The site to be recognized on N-acetyltransferase GCN5 from Paenibacillaceae is rich in carboxylates, with a few nonpolar side chains scattered among them. Covering nonpolar surface is generally favorable, but stripping water from a carboxylate is costly, and a binder here has to balance the two.

Target sequence: MSRYRFYPMTKDRALQISKWQYEYPYSMYNMDSSEDSILELMNGEYYYALDEHDDLIGFICVGESARVLGGYTAGIYTDLRKLDMGLGLKPDLAGNGRGQEFLSQVLSFLNNQFSGREYQLVVAAFNERAIKVYERIGFVKETHFMSKYEEKELEFISMSYIKKNE

Starting nanobody: EVQLVESGGGVVQPGGSLRLSCAASGSILGLRFMAWYRQAPGKQRELVALIFSNGIIISADSVKGRFTISRVNAKDTVYLQMNSLRPEDTALYYCYMLQGDGGDRVAYWGQGTLVTVSS

Structure prediction before any mutation:
């Protein structure tokens, strides 16, 4: 039974999401409310998620919007069968044990929207909780690579979810 | 260092046409979108049109149906075809390209090309 509903991003929801503030060290995932950030959220690759009470709980993105610049150099974006994905829970929901349920429903939504695709995501290596959630669902670590964040190099890990016979 | 090279500005009569072009001097990995902005005297810079790397286009309402943004695949080159020009389109037009996301975002600006529509 689906508890979450996913909709194409809107300007109002983009403005709300752009203001989310995560606690250190996850503040690297903060968006700024710049015009460029809002335009990217409106690029057709983002969806917002509502819970059963119509509260905004998270977002997902697919395609080039989910890519990290160092991944191009690392060569992880060359397999056309893979759909790149990213997701985020609202800050006050992140770390409350909701990640696995959210990811499971995200995958159900993506399977419905993009049948026949495998999924790939990238995650900062320090984010051990997210990595554990991804592994429990069935993502497998693949490539470790560095990407610039602000003025520092930060380690990322690519992880793939490969669907079995359908 | 990547530089944006613009061309195509000039003086035209109302109802005329111009085509602006902009090319990056090298390849930009992780390009998110390319755009044209404009700034008329005494006004804030405004988005005219943009094209995302996935091909989706956003245009300002004031130019829809008259201006068309396009890109050349495999090259970091963007065009703005400007038809049915009006005096209010007079502005300095800037090429813009956005690379990366989050903390690794880099914006590239052209120097601007002047478009003057005078009767």
């Amino acid at each position: 039974m689906s508890r979450y509903r996913f909709y194409p991003m809107t300007k109002d929801r983009a403005l709300q999401i752009s203001k989310w503030q995560y606690e250190y060290p996850y503040s690297m995932y903060n968006m700024d409310s710049s015009e460029d950030s809002i335009l990217e959220l409106m690029n057709g690759e983002y969806y917002y998620a509502l819970d059963e009470h119509d509260d905004l709980i998270g977002f997902i993105c697919v395609g080039e919007s989910a890519r990290v610049l160092g991944g191009y150099t690392a060569g992880i974006y060359t397999d056309l069968r893979k759909l790149d994905m990213g997701l985020g829970l609202k800050p006050d929901l992140a770390g409350n044990g909701r990640g696995q349920e959210f990811l499971s429903q995200v995958l159900s939504f993506l399977n419905n929207q993009f049948s026949g695709r495998e999924y790939q995501l990238v995650v900062a290596a320090f984010n051990e909780r997210a990595i554990k959630v991804y592994e429990r669902i069935g993502f497998v670590k693949e490539t470790h690579f560095m990407s610039k964040y602000e003025e520092k190099e930060l380690e990322f890990i690519s992880m793939s979810y490969i669907k079995k016979n359908e | 260092e990547v530089q944006l090279v613009e061309s195509g500005g000039g003086v035209v009569q109302p109802g005329g046409s111009l085509r602006l072009s902009c090319a990056a001097s090298g390849s930009i990995l992780g390009l998110r979108f390319m755009a044209w902005y404009r700034q008329a005297p005494g006004k804030q810079r405004e988005l005219v049109a943009l094209i995302f790397s996935n091909g989706i286009i956003i245009s300002a309402d004031s130019v829809k149906g008259r201006f068309t943004i396009s890109r050349v695949n495999a090259k970091d080159t963007v065009y703005l075809q400007m038809n049915s020009l009006r005096p209010e389109d007079t502005a300095l037009y800037y090429c813009y390209m956005l690379q990366g996301d989050g903390g690794d975002r880099v914006a590239y600006w052209g120097q601007g090309t002047l478009v003057t529509v005078s009767s």

All structures here are predicted, and every outcome is inferred from them rather than measured. Numbering runs sequentially along each chain, without an antibody scheme, and residues are the binder's unless marked as the target's.

## Round 1: F52Y

F52Y in CDR2 ranks better than the starting design and becomes the current lead. The phenylalanine lies against target L39, E40 and N43. Tyrosine still meets target L39 and N43 and adds a hydrogen bond to the backbone of target L39, which probably explains the gain.

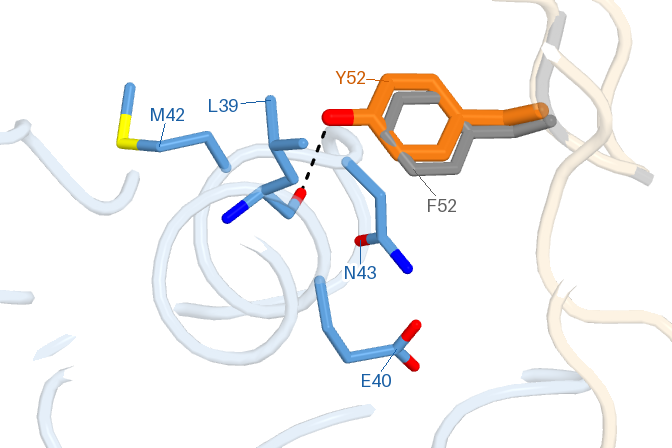
F52Y, with the old side chain gray, the new one orange, and target L39, E40, M42 and N43 blue. The close-ups each come from a single predicted structure, whose polar contacts are dashed; a bond that most other predictions lack is treated as absent in the text.

## Round 2: F33V

F33V in CDR1 ranks far worse. The ring rests on target L39, whereas the valine variant yields no reliably modelled complex. A short, branched side chain presumably cannot supply the same packing surface.

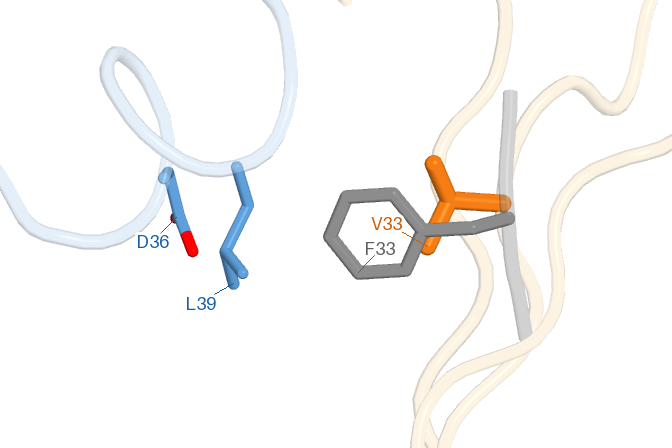
F33V beside target D36 and L39.

## Round 3: L50F and R105H

Together, L50F in CDR2 and R105H in CDR3 are far inferior by the score. Position 50 touches target L39 either way. R105 lies against target D36 and hydrogen-bonds to target S37, while histidine touches target S37 and bonds to target E40. Added bulk or lost charge could be responsible, and this round cannot separate them.

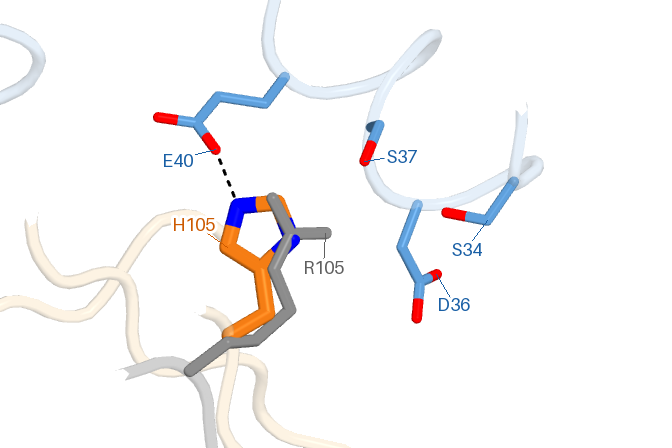
R105H with target S34, D36, S37 and E40.

## Round 4: R32T

With R32T in CDR1, the design ranks far worse. Arginine forms a salt bridge with target E40 and a hydrogen bond to the backbone of target R67. Threonine merely touches target E40, and the binder's D101 now sits near that like charge. Both changes plausibly hurt on an acidic surface.

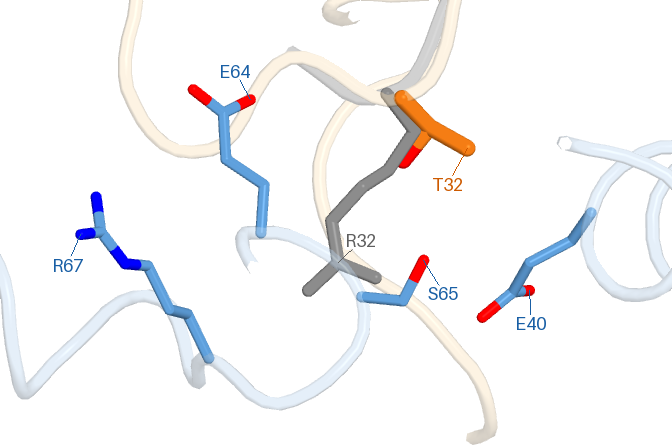
R32T among target E40, E64, S65 and R67.

## Round 5: G102F

G102F in CDR3 is far superior by the score and is carried forward. Glycine has no consistent partner, but phenylalanine settles against target M31, S37, E40, L41 and Y46. The likely benefit is a large ring buried on a partly nonpolar patch.

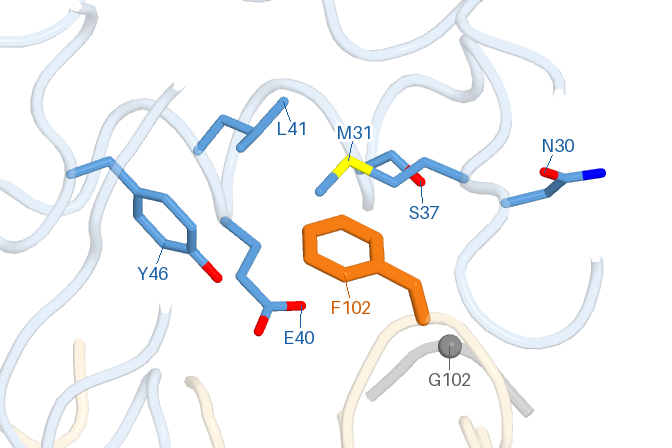
G102F with target M31, S37, E40, L41 and Y46.

## Round 6: R32L

The swap R32L ranks worse than the current lead. Leucine stays against target E40 but gives up the salt bridge and the hydrogen bonds to the backbone of target E64, S65 and R67. F102 also loses several partners. As with threonine, packing alone seems a poor substitute for arginine's charged, hydrogen-bonding tip.

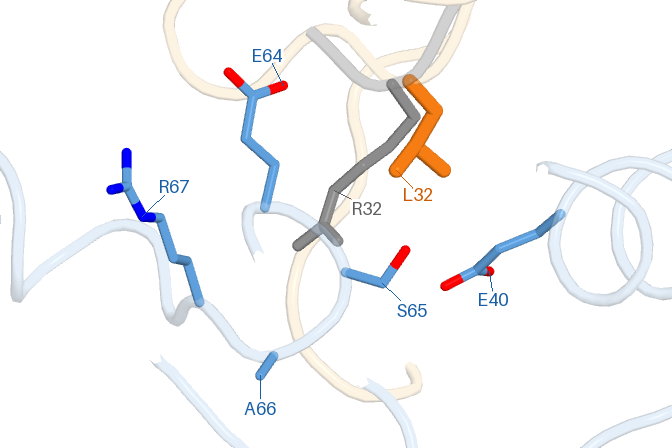
R32L near target E40, E64, S65 and R67.

## Round 7: G30M and I58Y

Pairing G30M in CDR1 with I58Y in CDR2 ranks better, and both enter the current lead. Glycine only grazes target L69 and Y72, while methionine lies along target R67, V68 and L69. I58 brushes target L39, and tyrosine there finds no lasting contact.

The binder also shifts: framework Y37 gains a hydrogen bond to target E35, and R32 loses those to the backbone of target E64 and R67. Methionine's packing is a plausible contributor, but neither swap is tested alone.

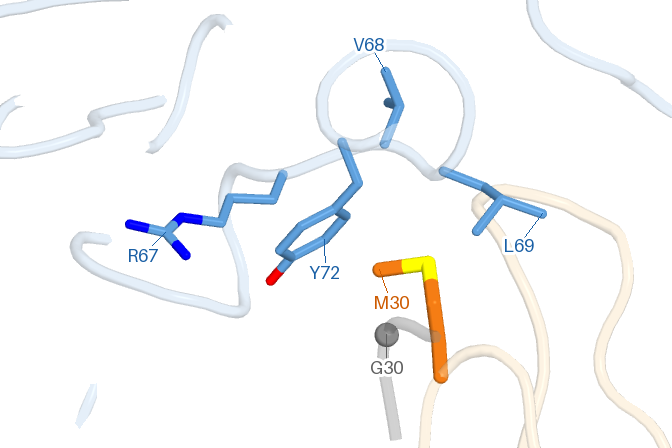
G30M alongside target R67, V68, L69 and Y72.

## Round 8: R105K

R105K ranks about level, and the current lead keeps arginine. Both side chains rest against target E40 and form a salt bridge with it, suggesting that either long, positively charged residue serves.

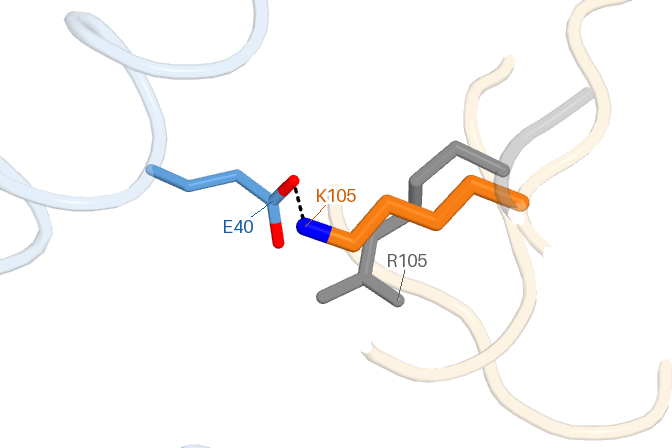
R105K next to target E40.

## Round 9: F33K and Y96K

Combining F33K with Y96K in CDR3 ranks far worse. F33 covers target D36, L39 and E40, and Y96 hydrogen-bonds to target D36. With two lysines, the binder cannot be placed with confidence. Complementary charge apparently does not make up for removing these two rings.

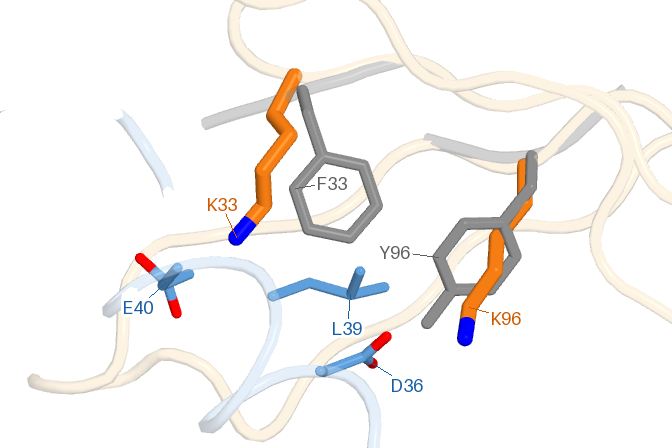
F33K and Y96K laid onto the earlier design's pose, with target D36, L39 and E40.

## Round 10: S53D and L98N

S53D in CDR2 with L98N in CDR3 proves far inferior by the score. Serine's hydrogen bond to target E64 gives way to two negative charges close together. L98 touches target D36 and E40, while asparagine meets only the former, adding a hydrogen bond. Repulsion and lost packing may both contribute.

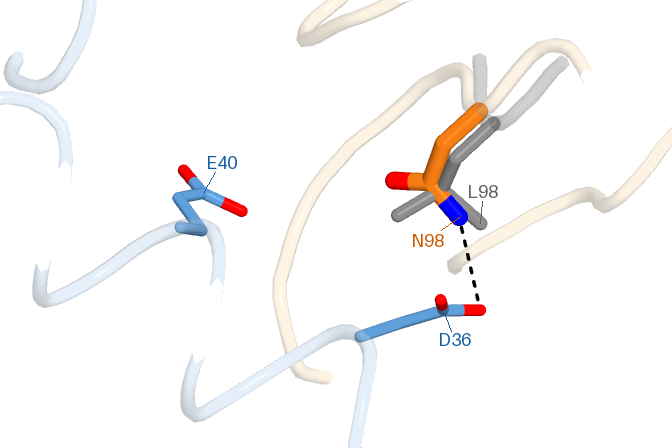
L98N beside target D36 and E40.

## Round 11: D101F

D101F in CDR3 ranks worse. Aspartate touches target V68 and L69 and hydrogen-bonds to target S147 and the backbone of target L69. Phenylalanine lies against target L69 and K148 but makes neither bond. Even against an acidic target, a carboxylate seems useful where it has local hydrogen-bond partners.

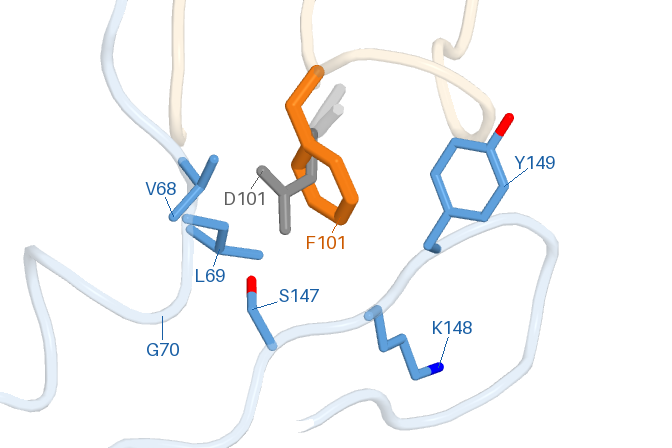
D101F with target V68, L69, S147 and K148.

## Round 12: Y52F

The reversion Y52F is inferior by the score. The ring keeps its contacts with target L39, M42 and N43, but the hydrogen bond to the backbone of target L39 disappears. This mirrors the first round and supports a role for the hydroxyl.

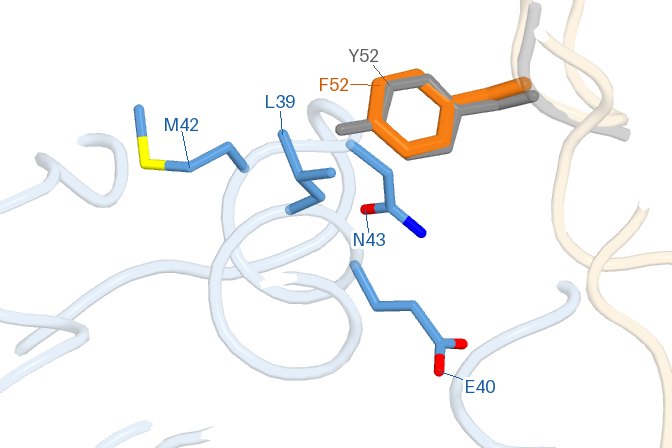
Y52F against target L39, E40, M42 and N43.

## Round 13: L50Y

The L50Y variant ranks far worse. Tyrosine touches target L39 as leucine does, but the binder moves, and both R32 and F33 lose their packing against target E40. The larger side chain may be accommodated only by disturbing other contacts.

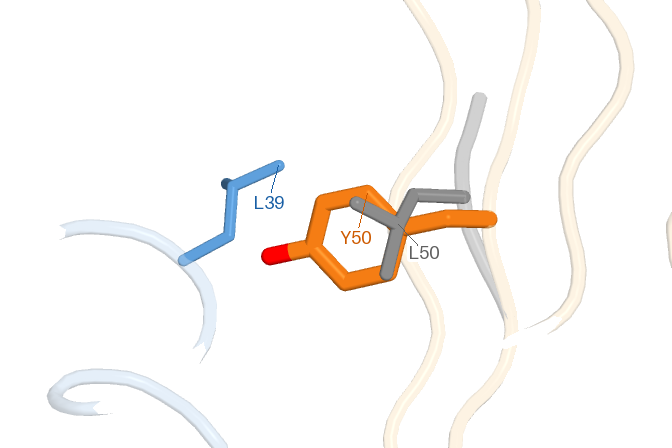
L50Y next to target L39.

## Round 14: F33M and N54H

F33M together with N54H in CDR2 is far inferior by the score. In the current lead, F33 spans target D36, L39 and E40, while N54 hydrogen-bonds to target E45 and the backbone of target N43. The variant has no dependable predicted arrangement, so its contacts cannot apportion the loss.

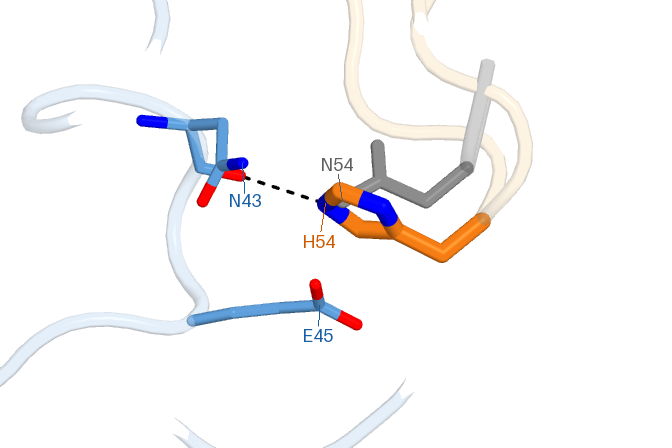
N54H with target N43 and E45.

## Round 15: Y52D

Y52D ranks far worse, and no trustworthy complex emerges. Aspartate removes the ring that lies on target L39, M42 and N43, along with its hydrogen-bonding hydroxyl. It would also bring negative charge near target E40, which may compound the damage.

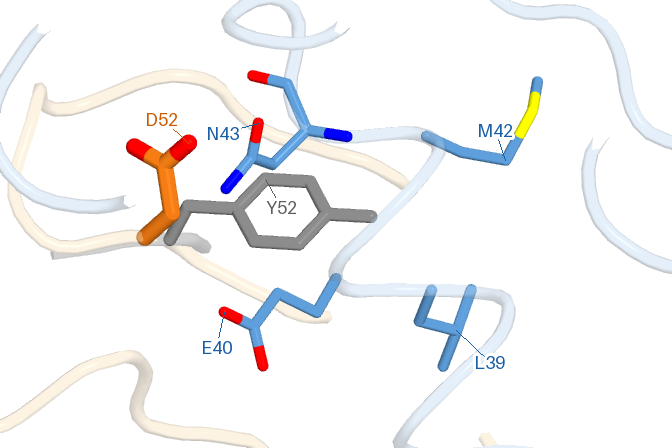
Y52D near target L39, E40, M42 and N43.

## Round 16: L29F and F33N

The CDR1 swaps L29F and F33N together rank far worse. Beforehand, L29 touches target L69 and F33 covers target D36, L39 and E40; afterward, the binder's placement is uncertain. This fits the other replacements of F33, although L29F may share the blame.

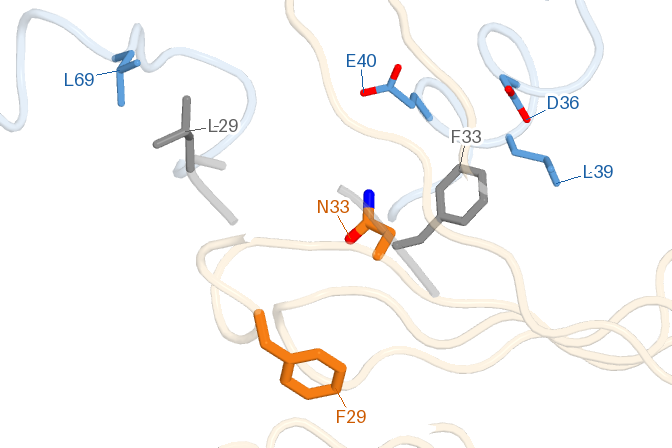
L29F and F33N laid onto the earlier design's pose, with target D36, L39, E40 and L69.

## Round 17: L50F

On its own, L50F is far inferior by the score. Leucine sits against target L39, but phenylalanine leaves the model without a convincing fit. Taken with L50Y, this suggests too little room for a ring, and it could account for the result of round 3.

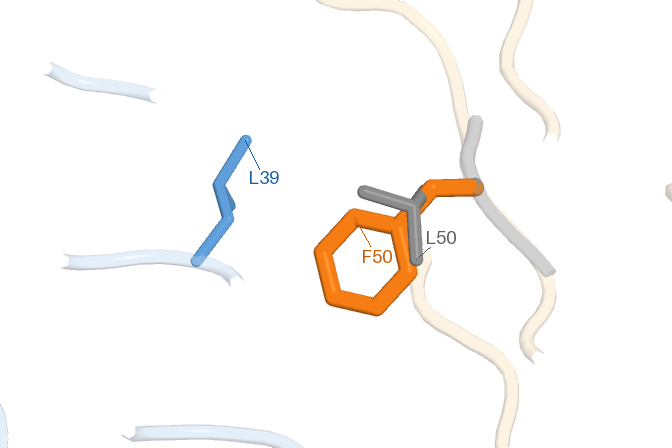
L50F laid onto the earlier design's pose, beside target L39.

## Round 18: N54H

N54H alone ranks worse. Histidine preserves the bond to the backbone of target N43 but only touches target E45, so the missing hydrogen bond is a likely cause. The drop is smaller than in round 14, implying that F33M adds harm there.

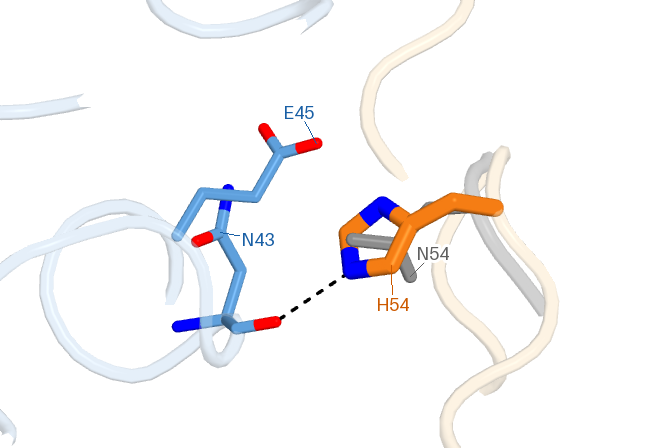
N54H beside target N43 and E45.

## The resulting design

The best design is the lead from round 7, which carries G30M, F52Y, I58Y and G102F. It ranks far better than the start, and its interface is predicted with confidence.

Final sequence: EVQLVESGGGVVQPGGSLRLSCAASGSILMLRFMAWYRQAPGKQRELVALIYSNGIIYSADSVKGRFTISRVNAKDTVYLQMNSLRPEDTALYYCYMLQGDFGDRVAYWGQGTLVTVSS

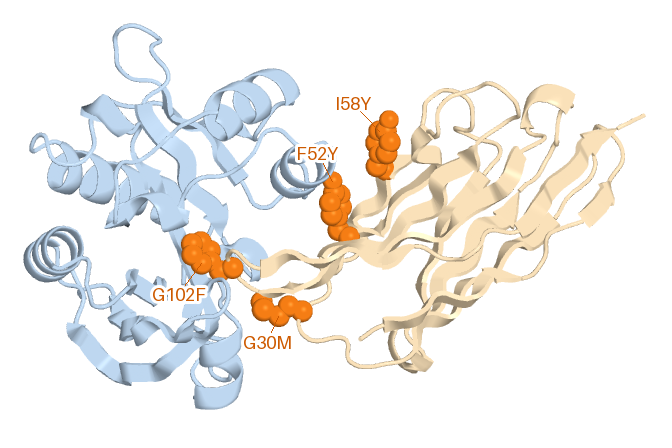
The whole final complex, with the target pale blue, the binder pale orange, and side chains that differ from the start as orange spheres.

## What the target wants

The predictions favor closely fitted side chains around target L39: phenylalanine at binder position 33, leucine at 50, and tyrosine at 52, whose hydroxyl can reach the target backbone. The largest gain comes from phenylalanine at 102, which in the final model has different partners, target M28, Y29, V68 and Y149. Methionine at 30 adds packing, though its benefit is not separated from that of I58Y.

Around this nonpolar core, the models prefer specific polar partners. Arginine suits position 32, and arginine or lysine at 105 pairs with target E40. S53 and N54 hydrogen-bond to target E64 and E45, Y96 to target D36, and D101 to target S147.

The predictions disfavor replacing F33, putting a ring at 50, placing aspartate near the target's carboxylates, and trading a hydrogen bond or salt bridge for packing alone.